Antibody mutations at the surface of a P-II family nitrogen regulator

Target, a P-II family nitrogen regulator from Actinomycetota: MMKIEAVVVRDRVETVMEAVEAATGHVGVTVIEAVGHGREKGITHEYRGRVFESRFLPKALMTFVVRDELADAVIEAIADAARTGHENGDGICWMTPVSGVTHNRTGAPLEEKEPA

Starting Fv, with heavy (H:) and light (L:) chains each numbered sequentially: VH: QVQLTESGPGLVAPSQSLSITCTVSGFPHTHLGDHWVRQPPGKGLEWLVVIWSNGRTGYNSALKSRLSISKDNSKSQVFLKMNSLQTDDTAMYYCARGQSMAYWGQGTTLTVSS VL: DIELTQSPATLSVTPGDSVSLSCRASQSVKSLLHWYQQKSHESPRLLIKYADALESGIPSRFSGSGSGTDFTLSINSVETEDFGMYFCQQNYQEPLTFGGGTKLEIK

Structure prediction before any mutation:
Amino acid sequence: MMKIEAVVVRDRVETVMEAVEAATGHVGVTVIEAVGHGREKGITHEYRGRVFESRFLPKALMTFVVRDELADAVIEAIADAARTGHENGDGICWMTPVSGVTHNRTGAPLEEKEPA
Amino acid sequence: QVQLTESGPGLVAPSQSLSITCTVSGFPHTHLGDHWVRQPPGKGLEWLVVIWSNGRTGYNSALKSRLSISKDNSKSQVFLKMNSLQTDDTAMYYCARGQSMAYWGQGTTLTVSS
Amino acid sequence: DIELTQSPATLSVTPGDSVSLSCRASQSVKSLLHWYQQKSHESPRLLIKYADALESGIPSRFSGSGSGTDFTLSINSVETEDFGMYFCQQNYQEPLTFGGGTKLEIK
């Protein structure tokens, strides 16, 4: 199985989740709200004639665990759905091989059919 | 520059097979699906088939028995084969790339006629 | 298969008018609905992806809305280059399907 992680703009989380659901059927996602500093220009504010810039922008870290044959479709779904066309960074995604993925309720491997 | 280019036979007799090639260049991404879509003259778009970078495929259910898709990553080419052609298979055939199909070729015309 | 029904089939307008094009899905496609423009003798061009996300390089007079089964493409102040065919397309479920199209023509 593959663990796929993605840092996306916070406002894109639901769209990305729906795109991945279409690519995999029903799959769980864990979302951690975060702030990030990328290569993009930060948010600029003006107060009493002074300009200052926020160094961190709202992001989310999304985590998916999928079967290997679905990984490429999932990566594309994330990248395509996360892309906004704006100047702010659209994030990154990556994959890591994982083993021993276990259903917490049953103790059974997720890669096998559940006992009846 | 990102480019997709279709090439095919142009004119084919009924009952024969179609083979079309999509040549893809200029892509920085490696995890993209490739689609074939056709458009009969004066009509709408009909999705035919997809192949993902890992080789997984999906087919239009009405045409599945007549279609096959394959690719050669070393040549950046995607191949469509369609068997048992009839006159109503006459259409413009496009290749397109991406889950949202952001990239399209110029298309190649297929005419099925005796 | 998921059917997409576009309405109206033809829309005749004067440049400067604002218009809305409808796409209705036979079952929920969530937000996985995309809009394309096709001008005479050209390939389709992606305008809006995932219901409401404007594709890079597309003029801001185009916008999309909706989720589930009902979707709208809006063009604010139609320009002469906007005349042509408009298609919706879903990628929520295979087989992928297109709507039948709406023709936007000059009045």

All structures and binding outcomes here are computed predictions, with no measurements behind them.

1. The first variant is L:L32F, in CDR-L1, where the leucine rests against target Glu18 and Ala19. Computed binding goes down sharply, and the starting design remains the incumbent, the best so far. The model finds no reliable placement for the variant. A rigid aromatic ring may be too bulky for this spot on the target helix.

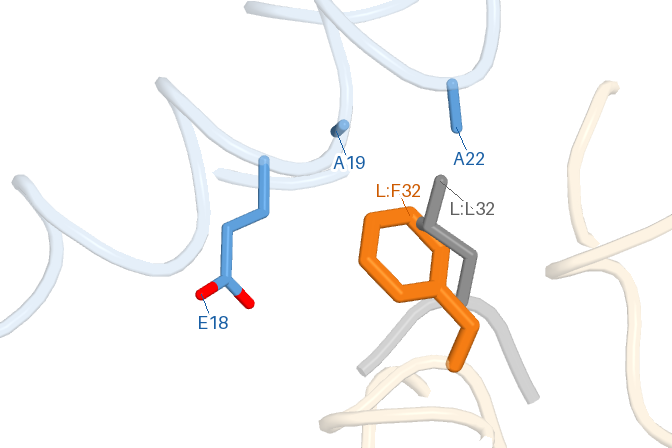
L:L32F beside target Glu18, Ala19 and Ala22, with the old side chain gray, the new one orange and target residues blue. In every panel, a dashed line is a polar contact in that particular model; the discussion ignores those that don't recur across predictions.

2. H:S100W replaces a CDR-H3 serine that hydrogen-bonds to target Asp80 through both backbone and side chain. The modelled interface deteriorates badly, and the mutation is dropped. No dependable complex emerges, plausibly because tryptophan removes the hydroxyl and crowds the backbone's approach to the carboxylate.

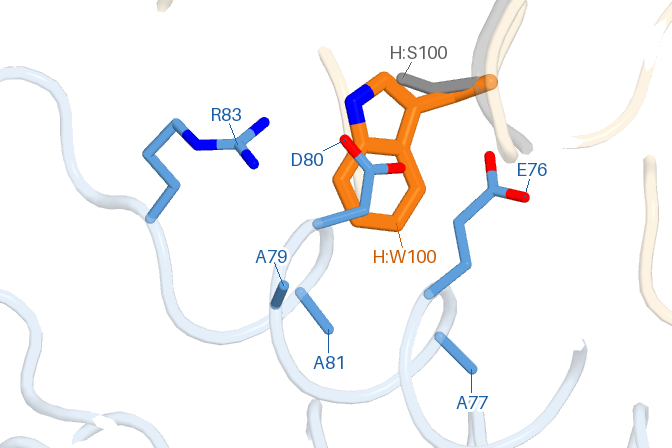
H:S100W near target Glu76, Ala77, Asp80 and Arg83, with the designs superposed.

3. L:L32N and L:N91D change the leucine lying on target Glu18 and Ala19 and a CDR-L3 asparagine that grazes target Ala22. By the model, this variant is far less likely to bind, so the incumbent stays. Its binding geometry is uncertain. Losing nonpolar packing and adding negative charge near an acidic helix could both contribute.

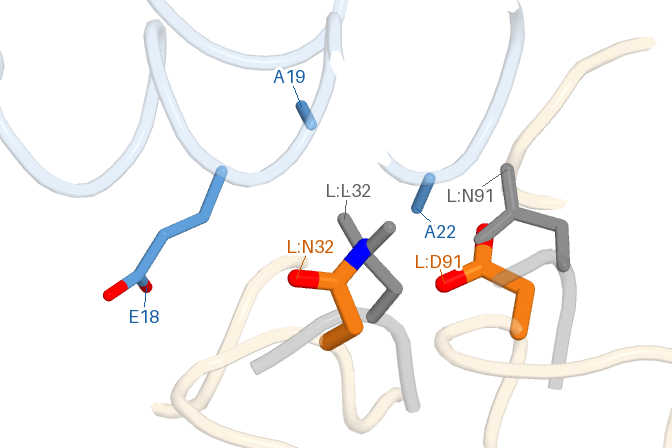
L:L32N and L:N91D with target Glu18, Ala19 and Ala22.

4. H:Q99L comes with L:N91S. H:Gln99 lies against target Glu76 and Ala77, bonding through its backbone to the former and through its side chain to the latter's backbone, while L:Asn91 brushes target Ala22. Computed binding goes up, and this variant becomes the incumbent. H:Leu99 gives up those hydrogen bonds and settles among target Ala19, Ala23 and Ala77, whereas L:Ser91 stays marginal. Nearby, H:Leu32 gains target Ala23 and Ala73, and H:Thr30 meets target Asp72 as H:His31 loses its bond to it. Leucine probably suits the methyl groups of this alanine patch, although neither mutation is tested alone.

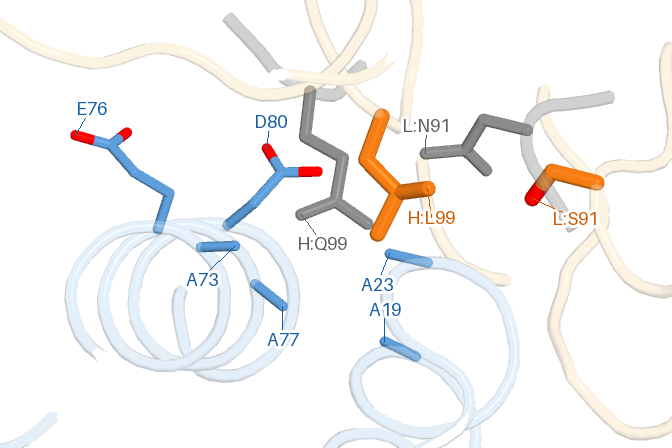
H:Q99L and L:N91S, with target residues including Ala19, Ala23, Glu76 and Ala77.

5. H:S100W returns alongside L:D52R. The serine hydrogen-bonds to target Asp80, and L:Asp52 in CDR-L2 forms a salt bridge with target Arg12. The pair sends computed binding far down and is discarded. The model cannot settle on a pose. Besides repeating the tryptophan that fared poorly alone, the variant puts a positive charge near target Arg12, likely turning attraction into repulsion.

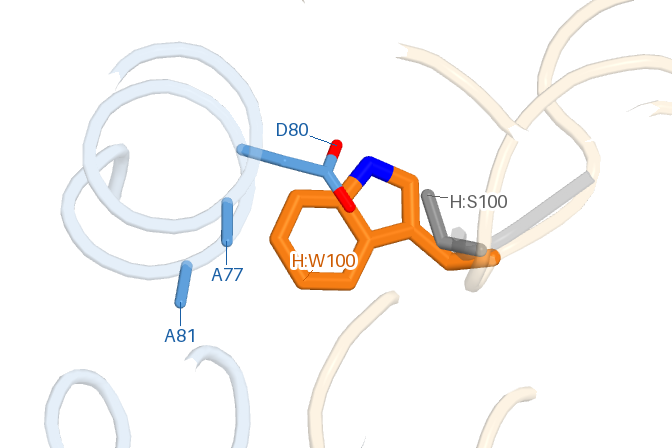
H:S100W beside target Ala77, Asp80 and Ala81, with the designs superposed.

6. L:L32F is tried on the present incumbent, whose leucine still touches target Glu18 and Ala19. The modelled interface deteriorates, so leucine stays. This time there is a pose to inspect: phenylalanine reaches the same residues, while H:Thr30 loses contact with target Asp72. The ring finds no new partner and may fit less comfortably, though the contacts do not show why.

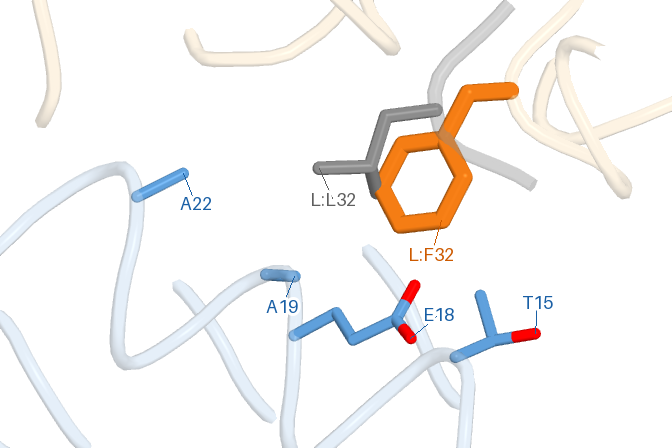
L:L32F with target Thr15, Glu18, Ala19 and Ala22.

7. H:G33S and H:N54E alter CDR-H1 and CDR-H2. In the incumbent, H:Gly33 has no steady partner and H:Asn54 only skims target Leu70. The variant is more likely to bind, by the model, and both mutations are carried forward. H:Ser33 hydrogen-bonds to target Glu76 through backbone and hydroxyl, while H:Glu54 hardly reaches target Glu69 and Ala73. H:Leu99 adds packing and a backbone bond to target Glu76, and H:His31 regains its bond to target Asp72, although the recent packing gains of H:Thr30 and H:Leu32 disappear. Gathering donors around the target Glu76 carboxylate is a plausible benefit, but the two mutations are not separated here.

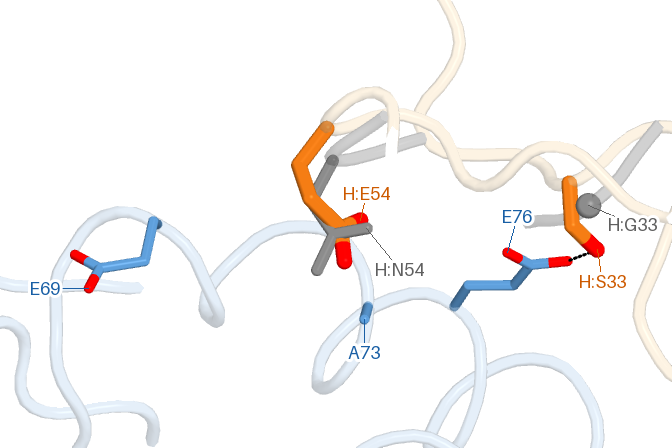
H:G33S and H:N54E near target Glu69, Ala73 and Glu76, with the designs superposed.

8. H:S100R and L:L54S replace the serine bonded to target Asp80 and a CDR-L2 leucine at the fringe of target Thr84 and Gly85. Computed binding goes down steeply, and the incumbent holds. L:Ser54 remains peripheral. H:Arg100 forms a salt bridge with target Asp80 but sits near the like-charged target Arg83, and framework residue L:Lys49 loses its own salt bridge and hydrogen bond to that aspartate. The new ion pair seems to cost more than it supplies by displacing an existing network.

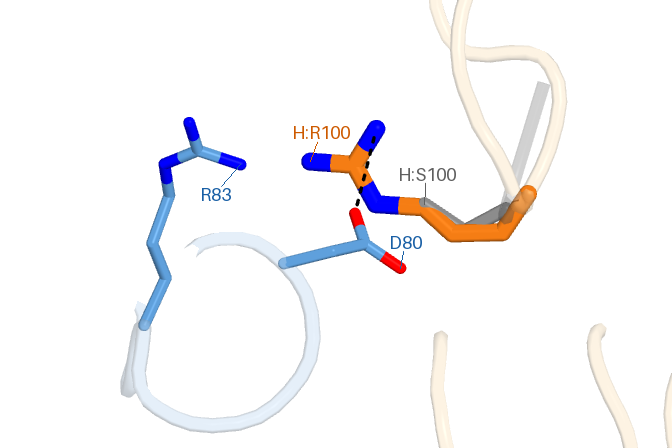
H:S100R with target Asp80 and Arg83.

9. H:E54N restores the original asparagine, and H:L99H accompanies it. The glutamate lightly touches target Glu69 and Ala73; the leucine covers target Glu76 and Ala77, with a backbone bond to the former. The model rates this variant less likely to bind, and it is set aside. H:Asn54 bonds to the backbone of target Glu69 and meets Ala73, while H:His99 contacts target Ala23, Glu76, Ala77 and Asp80 without the backbone bond. The bond from H:His31 to target Asp72 also goes. A polar ring may suit the alanine patch less well than leucine, though the reversion could share responsibility.

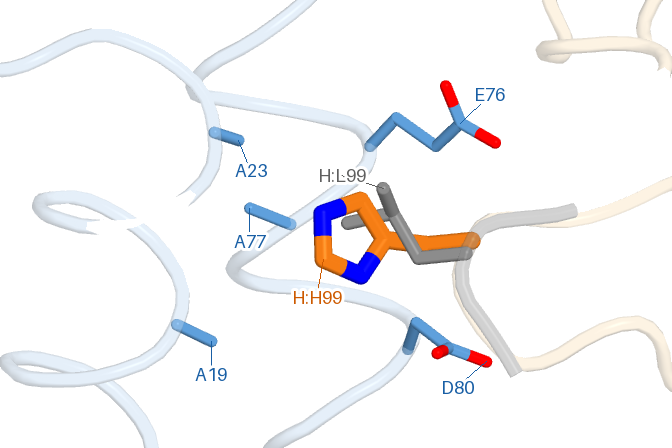
H:L99H among target Ala19, Ala23, Glu76, Ala77 and Asp80.

10. L:L32W is paired with L:Y50N. The leucine sits on target Glu18 and Ala19, and the CDR-L2 tyrosine spans target Thr15, Asp80 and Ala81, hydrogen-bonding to the aspartate. The modelled interface deteriorates severely, so neither mutation is kept. No trustworthy pose is found. Asparagine is probably too short to bridge the two helices, and tryptophan adds bulk where phenylalanine was already disfavored.

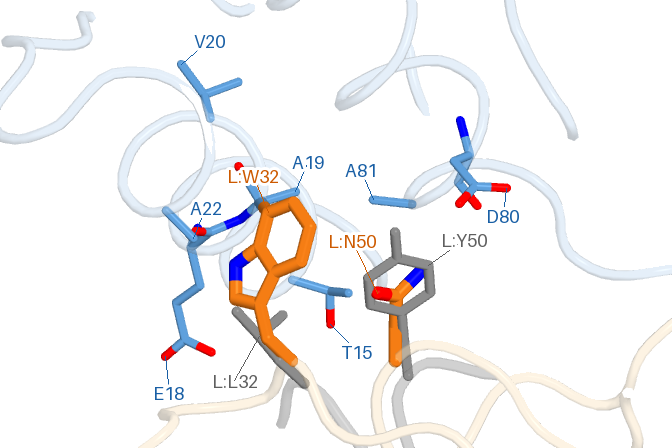
L:L32W and L:Y50N near target Thr15, Glu18, Ala19, Asp80 and Ala81.

11. H:S33A and H:S100R replace the serines that hydrogen-bond to target Glu76 and Asp80, respectively. The result is much less likely to bind, by the model, and the incumbent is retained. The new contacts cannot be read with confidence. Each carboxylate loses a hydroxyl partner, which may loosen the hold on the helix carrying both.

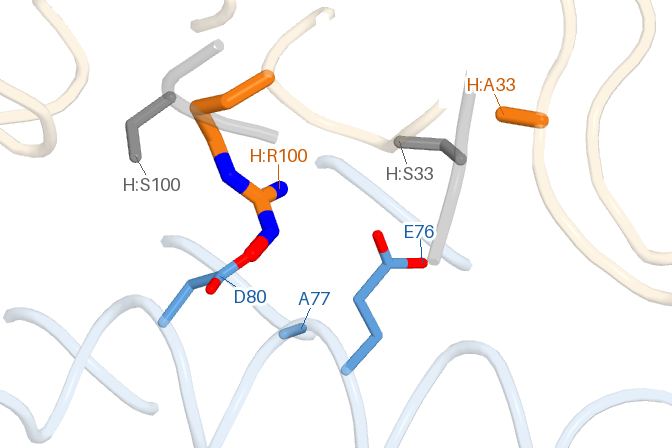
H:S33A and H:S100R with target Glu76, Ala77 and Asp80.

12. H:S33H and L:S56H put histidines in place of the serine bonded to target Glu76 and a CDR-L2 serine that just reaches target Gly85. Computed binding goes down, and both serines stay. H:His33 merely brushes target Ala23 and Ala73, and L:His56 has no stable contact. Target Glu76 loses its bonds to both heavy-chain positions 33 and 99, and target Asp72 its bond to H:His31. Extra packing on target Ala19 by H:Leu99 and L:Tyr50 apparently cannot compensate. Histidine may be too large to donate a bond from the serine's position.

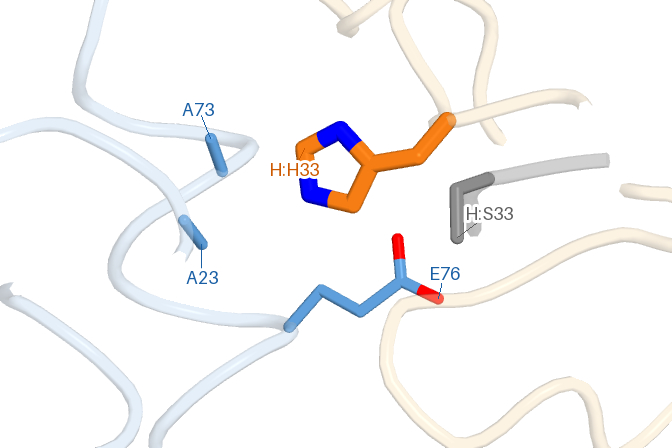
H:S33H beside target Ala23, Ala73 and Glu76.

13. H:H31Y exchanges a CDR-H1 histidine that touches and hydrogen-bonds to target Asp72. Computed binding is about level, so the incumbent stands. Tyrosine keeps the packing without the bond, while L:Ser31 gains a bond to target Thr15. Either the histidine's bond is worth little or the changes offset each other.

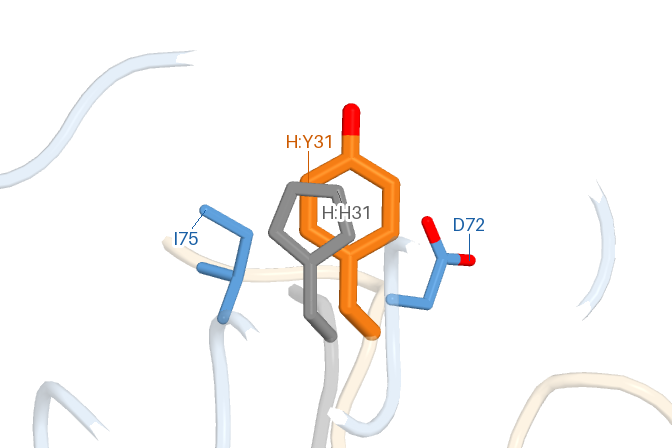
H:H31Y with target Asp72 and Ile75.

14. H:P28S changes a CDR-H1 proline that has no lasting contact with the target. The modelled interface improves, making this variant the incumbent. Serine has no steady contact either, so contacts do not explain the gain. Releasing proline's backbone constraint might let the loop sit more easily, but that is conjecture.

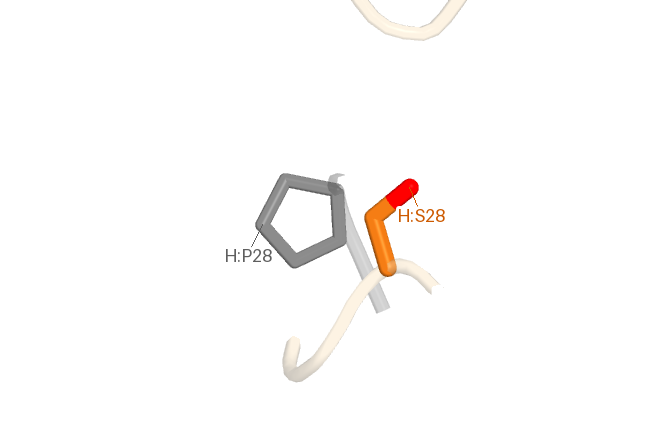
H:P28S, with no target residue close enough to draw.

15. L:Y50K and L:D52Y both fall in CDR-L2. The tyrosine now lies across target Thr15, Ala19, Asp80 and Ala81, still bonded to Asp80, and L:Asp52 pairs with target Arg12. Computed binding goes down a long way, and the variant is rejected. It has no convincing docked arrangement, presumably because a broad aromatic contact and a salt bridge are removed together.

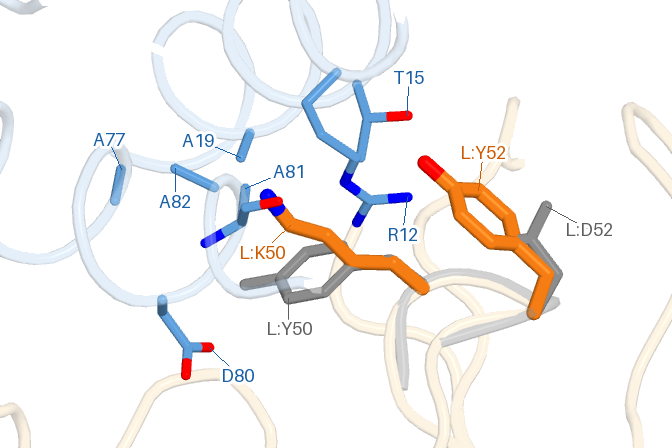
L:Y50K and L:D52Y near target Arg12, Thr15, Ala19, Asp80 and Ala81, with the designs superposed.

16. H:H31Y is repeated on this incumbent, where the histidine simply leans on target Asp72. By the model, the variant is about as likely to bind, and histidine stays. Tyrosine extends the contact to target Ile75 and Glu76, while L:Lys30 loses its salt bridge to target Glu21. The position appears to accept either ring.

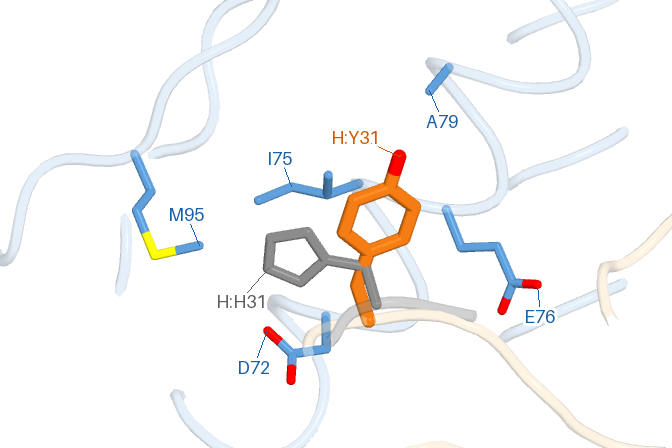
H:H31Y with target residues including Asp72, Ile75 and Glu76.

17. L:E94M replaces a CDR-L3 glutamate with no consistent target partner. Computed binding is essentially unchanged, and the mutation is not adopted. Methionine also finds no partner, which probably accounts for the indifference. The salt bridge from L:Lys30 to target Glu21 again disappears without evident cost.

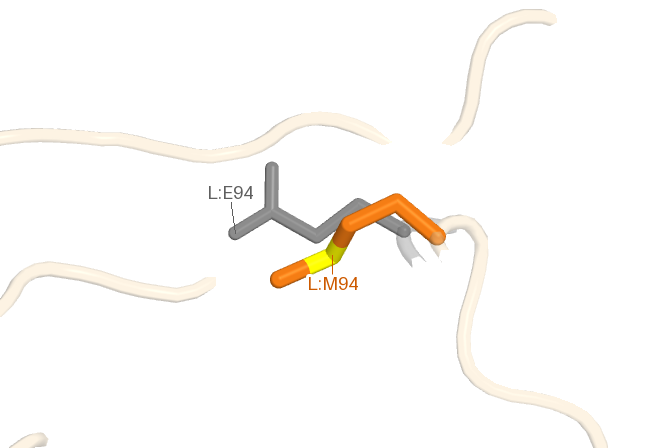
L:E94M, with no target residue near enough to show.

The overall best is variant 14, which carries H:P28S, H:G33S, H:N54E, H:Q99L and L:N91S. Its computed binding is far above that of the start, and its interface is predicted with confidence.

Final sequence: VH: QVQLTESGPGLVAPSQSLSITCTVSGFSHTHLSDHWVRQPPGKGLEWLVVIWSEGRTGYNSALKSRLSISKDNSKSQVFLKMNSLQTDDTAMYYCARGLSMAYWGQGTTLTVSS VL: DIELTQSPATLSVTPGDSVSLSCRASQSVKSLLHWYQQKSHESPRLLIKYADALESGIPSRFSGSGSGTDFTLSINSVETEDFGMYFCQQSYQEPLTFGGGTKLEIK

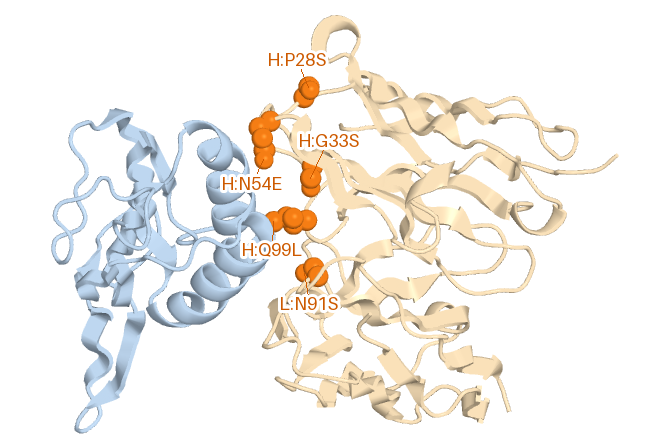
The whole final complex, with the target pale blue, the binder pale orange and side chains that differ from the start as orange spheres.

The predictions favor a binder that offers hydrogen-bond donors to the target's helical carboxylates and nonpolar surface to the alanines between them. Small hydroxyl residues serve the first purpose: H:Ser33 at target Glu76, H:Ser100 at target Asp80 and, though never varied, H:Ser53 at target Asp72 and L:Ser31 at target Glu18. For packing, the model prefers medium aliphatic side chains, H:Leu99 and L:Leu32, with aromatic L:Tyr50 across the two helices; H:Trp52 covers target Ala23 and Ala73. L:Lys49 and L:Asp52 supply opposite charges to target Asp80 and Arg12.

The predictions disfavor bulky replacements for H:Ser100 and aromatic ones for L:Leu32. On the evidence of paired mutations only, they also disfavor histidine in place of H:Ser33 or H:Leu99, and giving up L:Tyr50 or L:Asp52. H:His31 and L:Glu94 tolerate the substitutions tried, and H:Ser28 is preferred to proline even without a steady target contact.